Interviewer: What is the target here? The chain shown, possibly a single domain, reads: MGPGRLKLTPQQALSRLVPHILEMESLAHKRIAIGLAGGPGTGKSTLAAELVTMLNATHPGSAALVPMDGFHMRHAKLEAMGQTDYKGAPHTFEGADFVTFLHHLKTATGVVSGPGYSRKIEDVVEDAFAVQPEVRVLVVEGNYLLLSEGPFAGVRPLLDYAVFIDVPRELVRQRLMKRHGEEGLFTPERNAAHIERNDLPNYDLVSASQDRADVVIELAVER

Designer: It is pantothenate kinase, the enzyme that starts coenzyme A synthesis by phosphorylating vitamin B5.

Interviewer: And the binder, a nanobody, starts out as: QVQLVESGGGLVQAGDSLRVSCAGSGFTFRDFFLGWFRQAPGKEREFVASIYLESFTYYADSVRGRFTISRDNAESMMYLQMNSLKPEDTAVYYCAAFDLSASSSVPLEEKSYWGQGTQVTVSS

Computed backbone of the complex, before any changes:
Amino acid sequence: MGPGRLKLTPQQALSRLVPHILEMESLAHKRIAIGLAGGPGTGKSTLAAELVTMLNATHPGSAALVPMDGFHMRHAKLEAMGQTDYKGAPHTFEGADFVTFLHHLKTATGVVSGPGYSRKIEDVVEDAFAVQPEVRVLVVEGNYLLLSEGPFAGVRPLLDYAVFIDVPRELVRQRLMKRHGEEGLFTPERNAAHIERNDLPNYDLVSASQDRADVVIELAVER
Amino acid sequence: QVQLVESGGGLVQAGDSLRVSCAGSGFTFRDFFLGWFRQAPGKEREFVASIYLESFTYYADSVRGRFTISRDNAESMMYLQMNSLKPEDTAVYYCAAFDLSASSSVPLEEKSYWGQGTQVTVSS
Repeated sequence: MGPGRLKLTPQQALSRLVPHILEMESLAHKRIAIGLAGGPGTGKSTLAAELVTMLNATHPGSAALVPMDGFHMRHAKLEAMGQTDYKGAPHTFEGADFVTFLHHLKTATGVVSGPGYSRKIEDVVEDAFAVQPEVRVLVVEGNYLLLSEGPFAGVRPLLDYAVFIDVPRELVRQRLMKRHGEEGLFTPERNAAHIERNDLPNYDLVSASQDRADVVIELAVER
Repeated sequence: QVQLVESGGGLVQAGDSLRVSCAGSGFTFRDFFLGWFRQAPGKEREFVASIYLESFTYYADSVRGRFTISRDNAESMMYLQMNSLKPEDTAVYYCAAFDLSASSSVPLEEKSYWGQGTQVTVSS
């Protein structure tokens, strides 16, 4: 059966996901991984953080956020490859490292630390988060969790449940323009060029992978 | 024993087209991040175009719309079709291959491979 498709507000999505994940947790004898995939600007990071908060409100200490963003290639490596203008595209991440890390997390019995990404320094920060041994549910969030080719192809088999977050392309464009404008690092013309040449092609690539999800959630704007 | 060999460079007039080729051996061509770089005299080597997996192509702004990268995995060939050439495109063109399946702990120099280059000269 192909993935079901639901049009939900963020609150409705959480109200459906939390009970489903808690049921999966109660039946599992080992740590489970829940994937939240979606293109840039879809709000998946916010939704993932809220999901972890709600799971932990029910079972304290049972859920941890595992962001893919810490697995960016370091800036120096991108410079050597001539790829600094494409930061955020699939080939600018350490996908093999991410697969290895997630595989380790699912079987680990001690504390495991992982990297993060800092928009302030625009680079990787070591040991930005830790997954405690009592964590039962990994909420894995990232753009490329459902890709079928390249190093990220190894992610999907490690996910016990996969959610694709869908938001219309034009709304994503508007959100990305607003976000980049508020960051104030570049001119509006440079921000628009980056969105058209990098962010939106990455969005399109990610959208093509949604068939590998267990459910597709089209996030609705309230009102 | 990964090897990359460029060919097809030459002297052309501004506005002309030229196709350069890169032959690869000693690796699975399909799985590598493949690219073209160029170096003009007295300048640093710069990115031109790259192709990853079947459909992910990337171009420097200076060549976008004029150059097209492609590959033939069965023949282990990568191509750069250069249209509407300008004198500022004059450079030695290098092909490169990067193994992105390797762990980040492997130094980039041990998972990147370069050809010897082919000269492209565009006269005004």

Designer: Both chains are numbered sequentially, so these are not standard antibody numbers. The structures and the effects on binding are all computed, and none of them has been measured in an experiment.

Interviewer: What does the site look like?

Designer: It is mixed. Met81, Ala80, Pro90, Pro201 and Leu205 of the target offer nonpolar surface, Tyr86 and His91 offer rings, and Lys77, Glu94, Asp97, Glu149 and Arg197 carry charge. In the starting model, the binder's CDR2 covers the His91 and Leu205 side, while its CDR3 covers Met81, Lys77 and Asp97. The framework residue Asp61 forms a salt bridge with Arg197.

Interviewer: The first variant is Tyr52→Leu, in CDR2. What happens?

Designer: It is predicted to weaken binding. Tyr52 rests on the target's His91; Leu52 touches Pro90 and Leu205 instead. Nearby, Tyr58 gains a hydrogen bond to Asn202, but Arg64 loses one to Tyr86. Perhaps the lost aromatic contact with His91 outweighs the new nonpolar ones. Tyr52 stays.

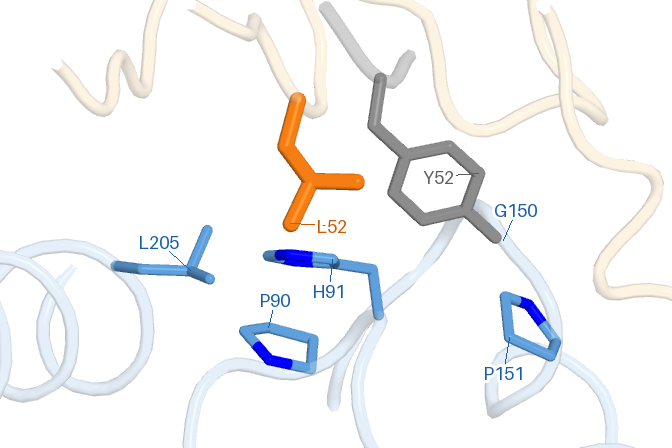
Tyr52→Leu, with the old side chain in gray, the new one in orange and target residues including Pro90, His91 and Leu205 in blue. Throughout, dashed lines are the polar contacts of just the one model drawn; the discussion ignores those that don't recur across predictions.

Interviewer: Next, Ser104→Asp, in CDR3.

Designer: This substitution is predicted to strengthen binding, so Asp104 joins the working design. Ser104 touches Glu94 and hydrogen-bonds to Asp97, partly through its backbone. Asp104 keeps the backbone bond and adds a salt bridge with Lys77, although it also sits near the like-charged Glu94. The likely gain is the pairing of opposite charges with Lys77.

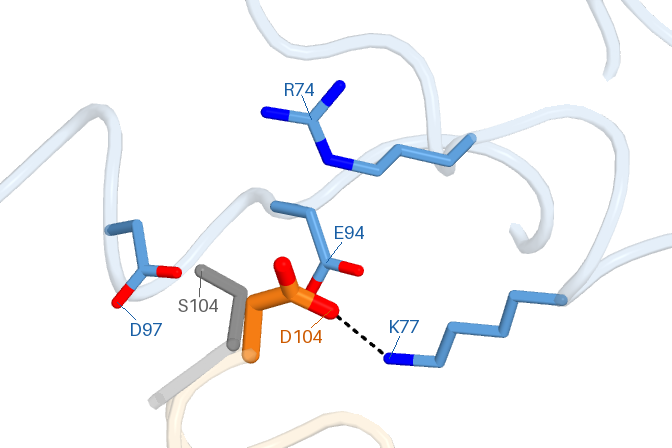
Ser104→Asp beside Lys77, Glu94 and Asp97 of the target.

Interviewer: Now a pair: Phe56→Tyr + Leu108→His.

Designer: Together they are predicted to weaken binding by a wide margin, and the working design is unchanged. Phe56, in CDR2, touches Pro90, Pro201 and Leu205, but Tyr56 keeps only Leu205. In CDR3, Leu108 covers Lys77, Ala80 and Met81, whereas His108 keeps only Met81. More polar side chains may suit these largely nonpolar spots poorly, though the pair can't say which change costs more.

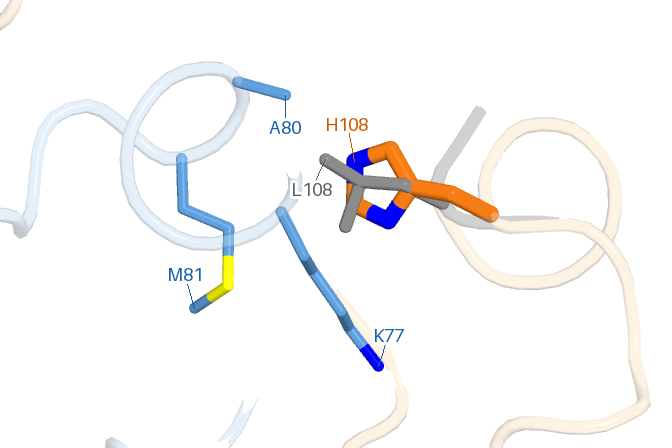
Leu108→His next to Lys77, Ala80 and Met81 of the target.

Interviewer: What about Arg30→Ser + Phe56→Met + Asp104→Ser, which undoes the earlier change at 104?

Designer: The trio is predicted to strengthen binding, and all three are carried forward. Arg30, in CDR1, gives up a salt bridge with Glu149, and Ser30 makes no steady contact. Met56 keeps Pro201 and Leu205 but not Pro90, which Leu53 now reaches. Ser104 loses the Lys77 salt bridge and regains its hydrogen bond to Asp97. On paper the contacts look like a net loss, so they don't explain the gain, and no single change can be credited.

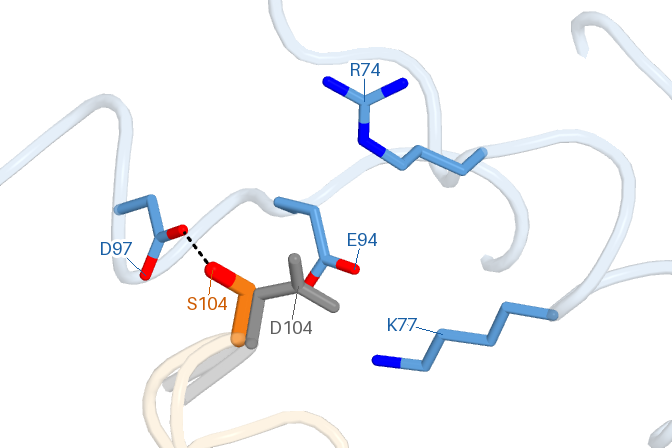
Asp104→Ser, with Lys77, Glu94 and Asp97 among the target residues drawn.

Interviewer: And Phe98→Lys + Leu108→Phe + Lys111→Ala, all in CDR3?

Designer: Binding is predicted to weaken greatly, and the model no longer settles on a reliable arrangement, so there are no new contacts to read. Before the change, Phe98 covers Met81, Leu108 covers Lys77, Ala80 and Met81, and Lys111 sits near the like-charged Lys77. One plausible factor is Lys98, which places a charge where a nonpolar ring met Met81. The working design stands.

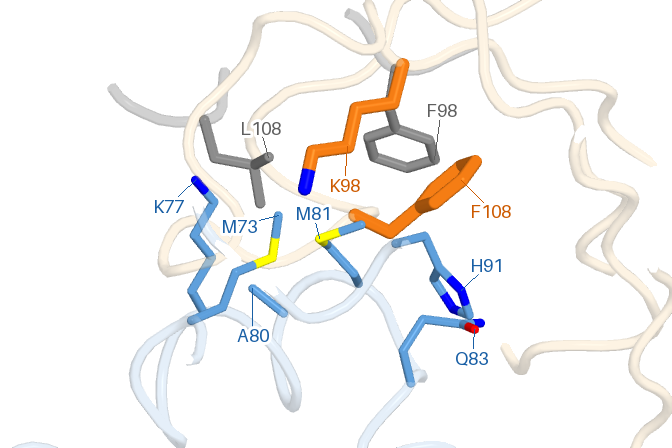
Phe98→Lys and Leu108→Phe laid onto the earlier design's pose, near Lys77, Ala80 and Met81 of the target.

Interviewer: Position 104 again, this time Ser104→Asn.

Designer: It is predicted to leave binding about where it was, and Ser104 is kept. Asn104 still touches Glu94 and keeps its backbone hydrogen bond to Asp97. It trades the other bond to Asp97 for one to Lys77. One polar contact replaces another, which may be why little changes.

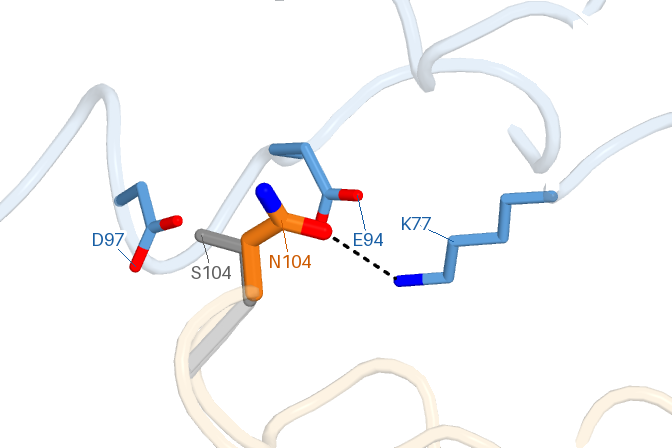
Ser104→Asn facing Lys77, Glu94 and Asp97 of the target.

Interviewer: Then Tyr58→Trp, in CDR2.

Designer: That variant is predicted to weaken binding. Tyr58 touches Tyr86, Ala89 and His91, and Trp58 keeps the two rings but not Ala89. Its neighbours lose more: Leu53 comes away from Pro90 and Leu205, and Met56 from Pro201. The larger side chain may be crowding them. Tyr58 remains.

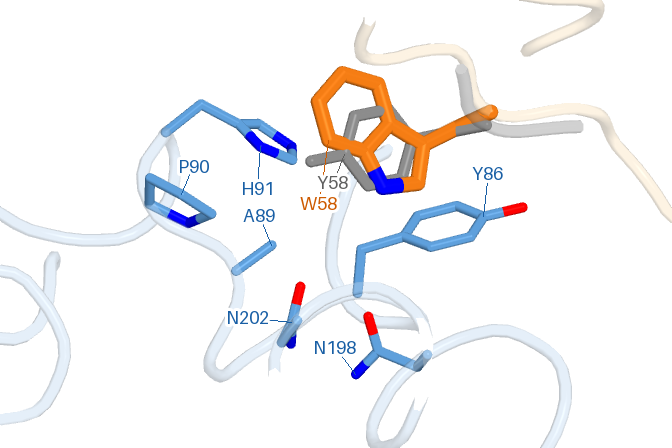
Tyr58→Trp among target residues including Tyr86, Ala89 and His91.

Interviewer: How does Glu54→Asp + Phe98→Tyr + Leu108→Arg do?

Designer: Predicted binding weakens, so none of the three is adopted. Asp54 loses the backbone hydrogen bond that Glu54 makes to Glu149. Tyr98 keeps Met81 and gains contact and a hydrogen bond with Lys77. Arg108 holds on to Ala80 alone, losing Lys77 and Met81. A positive charge at 108, near Lys77, is a likely handicap, but the trio doesn't isolate it.

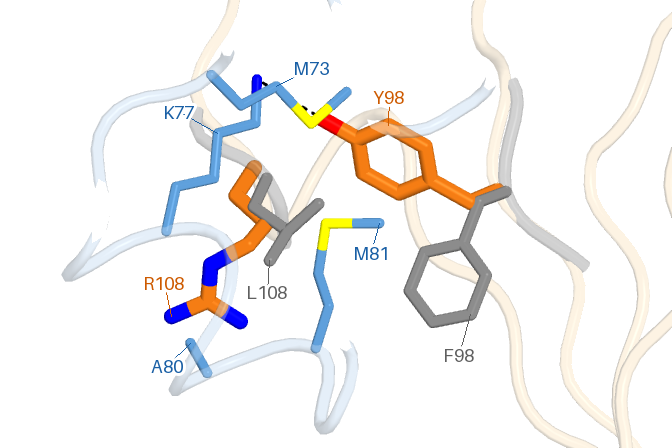
Phe98→Tyr and Leu108→Arg around Lys77, Ala80 and Met81 of the target.

Interviewer: Ala102→Ser, also in CDR3?

Designer: Predicted binding is essentially unchanged. Ala102 lies at the margin of the interface, with only a faint approach to Ala96, and Ser102 is no closer. With so little contact there, a small side chain of either kind probably matters little. Ala102 stays.

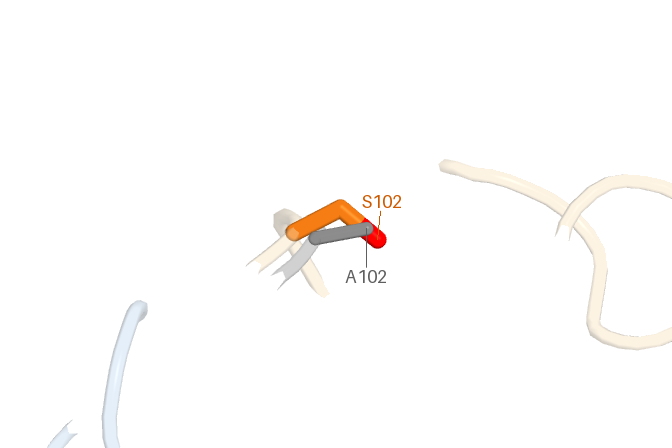
Ala102→Ser, with no target residue close enough to be drawn.

Interviewer: Next comes Phe33→Ile + Met56→Arg + Ser103→Asp.

Designer: This is predicted to weaken binding severely, and the whole pose shifts. Ile33, in CDR1, keeps His91 but loses Gln83. Arg56 keeps Pro201 and gains a hydrogen bond to Asn202, yet gives up Leu205. Ser103 hydrogen-bonds to Asp97, whereas Asp103 sets a second negative charge beside it. That repulsion may contribute, but the three effects can't be separated. The working design is retained.

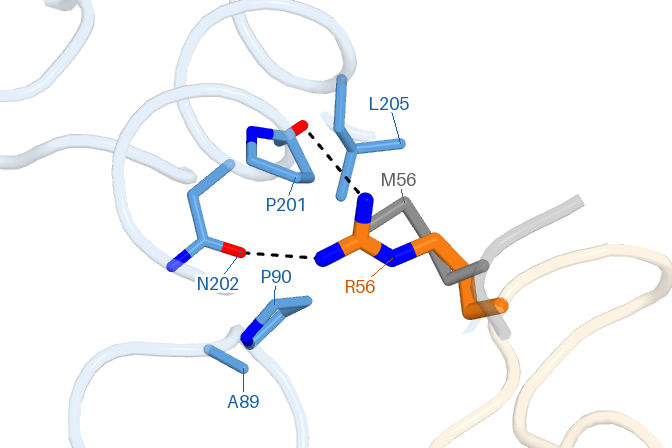
Met56→Arg near Pro201, Asn202 and Leu205 of the target.

Interviewer: And Leu53→Phe + Phe98→Tyr + Ser103→Asn?

Designer: The prediction barely moves, and the working design carries on as before. Phe53 keeps Pro90, Glu149 and Leu205 and adds Leu147 and Gly150. Tyr98 still covers Met81, and Asn103 still hydrogen-bonds to Asp97. Glu54, however, loses its backbone bond to Glu149. Each replacement resembles the original in character, which may explain the small effect.

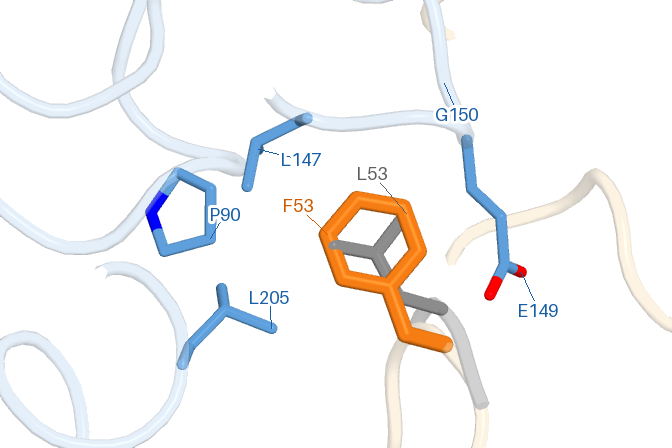
Leu53→Phe against Pro90, Leu147, Glu149, Gly150 and Leu205 of the target.

Interviewer: Back to position 58, with Tyr58→His.

Designer: Here too, binding is predicted to stay about the same. His58 keeps Tyr86 but loses Ala89 and His91. Met56 gains Pro90, while Leu53 loses it and Phe47 lets go of Tyr86. Those losses would suggest a penalty, so the contacts don't account for the result. Tyr58 is kept.

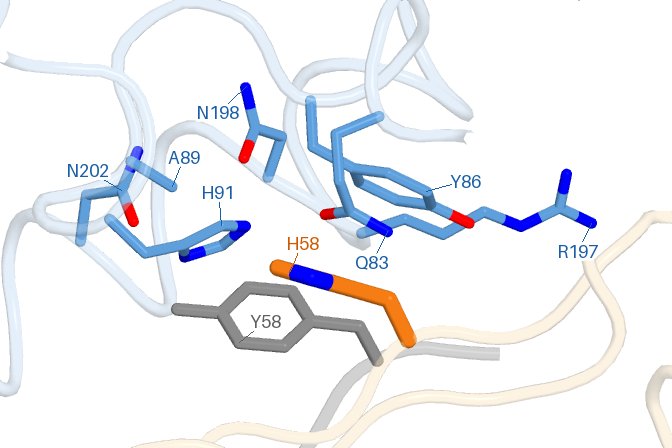
Tyr58→His near Tyr86, Ala89 and His91 of the target.

Interviewer: What does Leu53→Tyr + Glu54→Ala + Phe98→Arg do?

Designer: It is predicted to weaken binding strongly, despite some new contacts. Tyr53 hydrogen-bonds to Ser148, including its backbone, and reaches Leu147, but loses Pro90. Ala54 keeps the backbone bond to Glu149. Arg98 still touches Met81, though a charged group is probably a poorer partner for it than a ring. Phe37 also loses Met81, and Leu108 loses Lys77. No one change can be blamed, and none is kept.

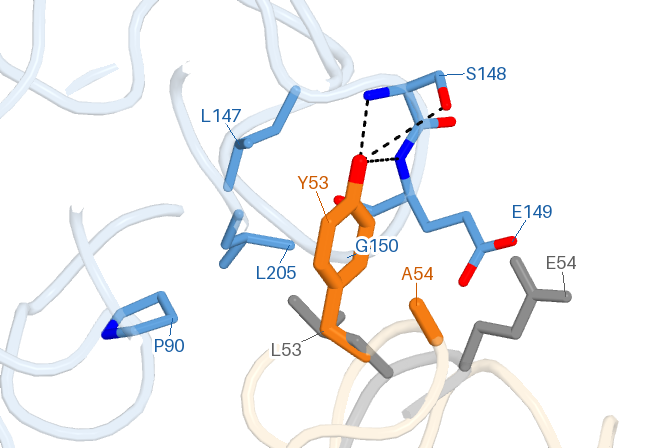
Leu53→Tyr and Glu54→Ala beside Leu147, Ser148, Glu149 and Leu205 of the target.

Interviewer: Then Leu53→Val + Tyr58→Trp.

Designer: The pair is predicted to weaken binding and is set aside. Val53 keeps all of Leu53's contacts, and Trp58 keeps Tyr58's while adding Pro90, so the contacts don't reveal the cost. Trp58 is also unfavorable on its own, which fits the idea that its size suits this spot poorly.

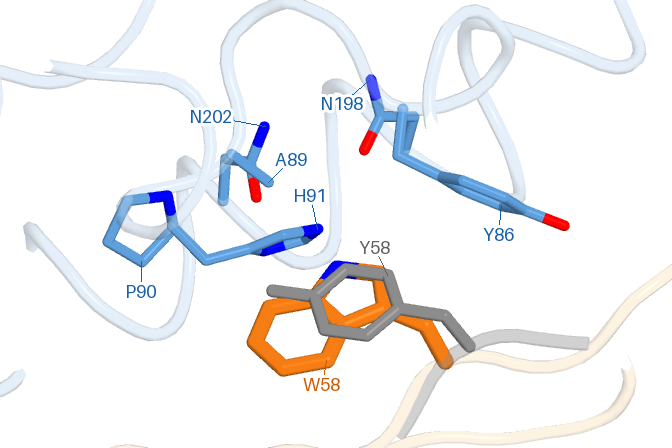
Tyr58→Trp with Tyr86, Ala89, Pro90 and His91 of the target.

Interviewer: Tyr52→Arg + Leu100→Val + Ser101→Gly?

Designer: Predicted binding falls sharply, with no trustworthy pose to interpret. In the working design, Tyr52 touches Pro90 and His91, Leu100 touches His91, and Ser101 merely comes near Ala96 and Pro151. Replacing the ring at 52 with a charged chain may hurt, but the other two changes could share the blame. All three original residues stay.

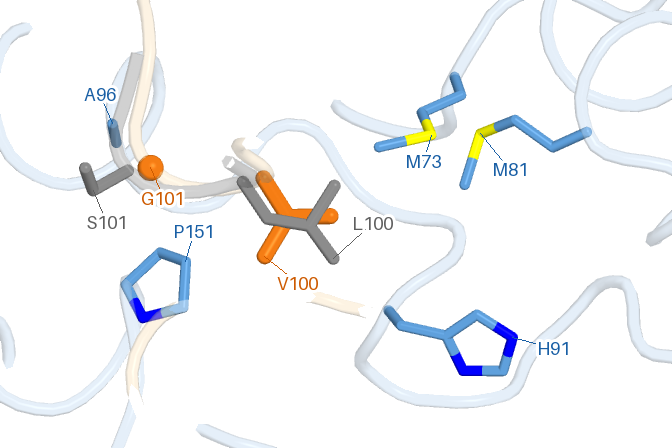
Leu100→Val and Ser101→Gly, with His91, Ala96 and Pro151 among the target residues drawn.

Interviewer: And Phe33→Leu + Leu108→Ile?

Designer: Together they are predicted to strengthen binding, and both enter the working design. Leu33 keeps Gln83 and His91 and adds Met81. Ile108 holds Lys77 and Met81 but drops Ala80. Ser50 gains a hydrogen bond to Gln83, while Glu54 loses its backbone bond to Glu149. The extra nonpolar contact with Met81 may help, though the pair leaves the credit shared.

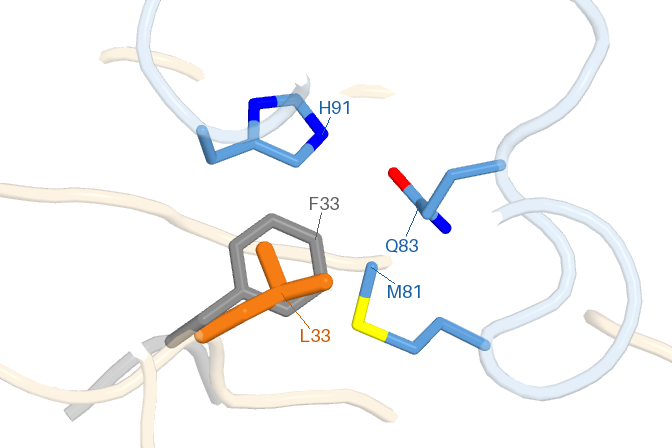
Phe33→Leu near Met81, Gln83 and His91 of the target.

Interviewer: Which design comes out best overall?

Designer: This last one. It differs from the start by Arg30→Ser, Phe33→Leu, Phe56→Met and Leu108→Ile, and is predicted to bind far more strongly. Its sequence is: QVQLVESGGGLVQAGDSLRVSCAGSGFTFSDFLLGWFRQAPGKEREFVASIYLESMTYYADSVRGRFTISRDNAESMMYLQMNSLKPEDTAVYYCAAFDLSASSSVPIEEKSYWGQGTQVTVSS

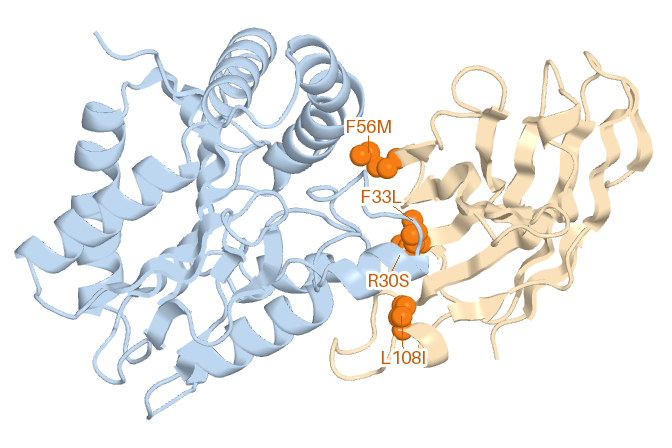
The whole final complex, with the target in pale blue, the binder in pale orange and the side chains that differ from the start as orange spheres.

Interviewer: So what does this target want from a binder?

Designer: The predictions favor a nonpolar core with polar contacts at its edge. Around Met81, they favor Leu at 33, a ring at 98 and Ile or Leu at 108. Every variant with a charge at 98 or 108 is predicted to be worse, though always alongside other changes. Over Pro201 and Leu205, Met at 56 looks suitable, while Tyr and Arg appear only in losing combinations.

Near His91, Tyr52 is worth keeping, since Leu alone weakens predicted binding. At 58, Tyr or His serves, and Trp is best avoided. Leu53 seems a sound default: Phe is tolerated in one combination, while the variants with Val or Tyr do worse for reasons that remain mixed.

Facing Asp97, a small polar residue at 103 and 104 fits. Asp at 103 is suspect. At 104, Asp improves on Ser in the early background, but whether it would still help in the final one is untested. The Asp61 salt bridge with Arg197 persists in the final model and, though never varied, is a sensible one to preserve.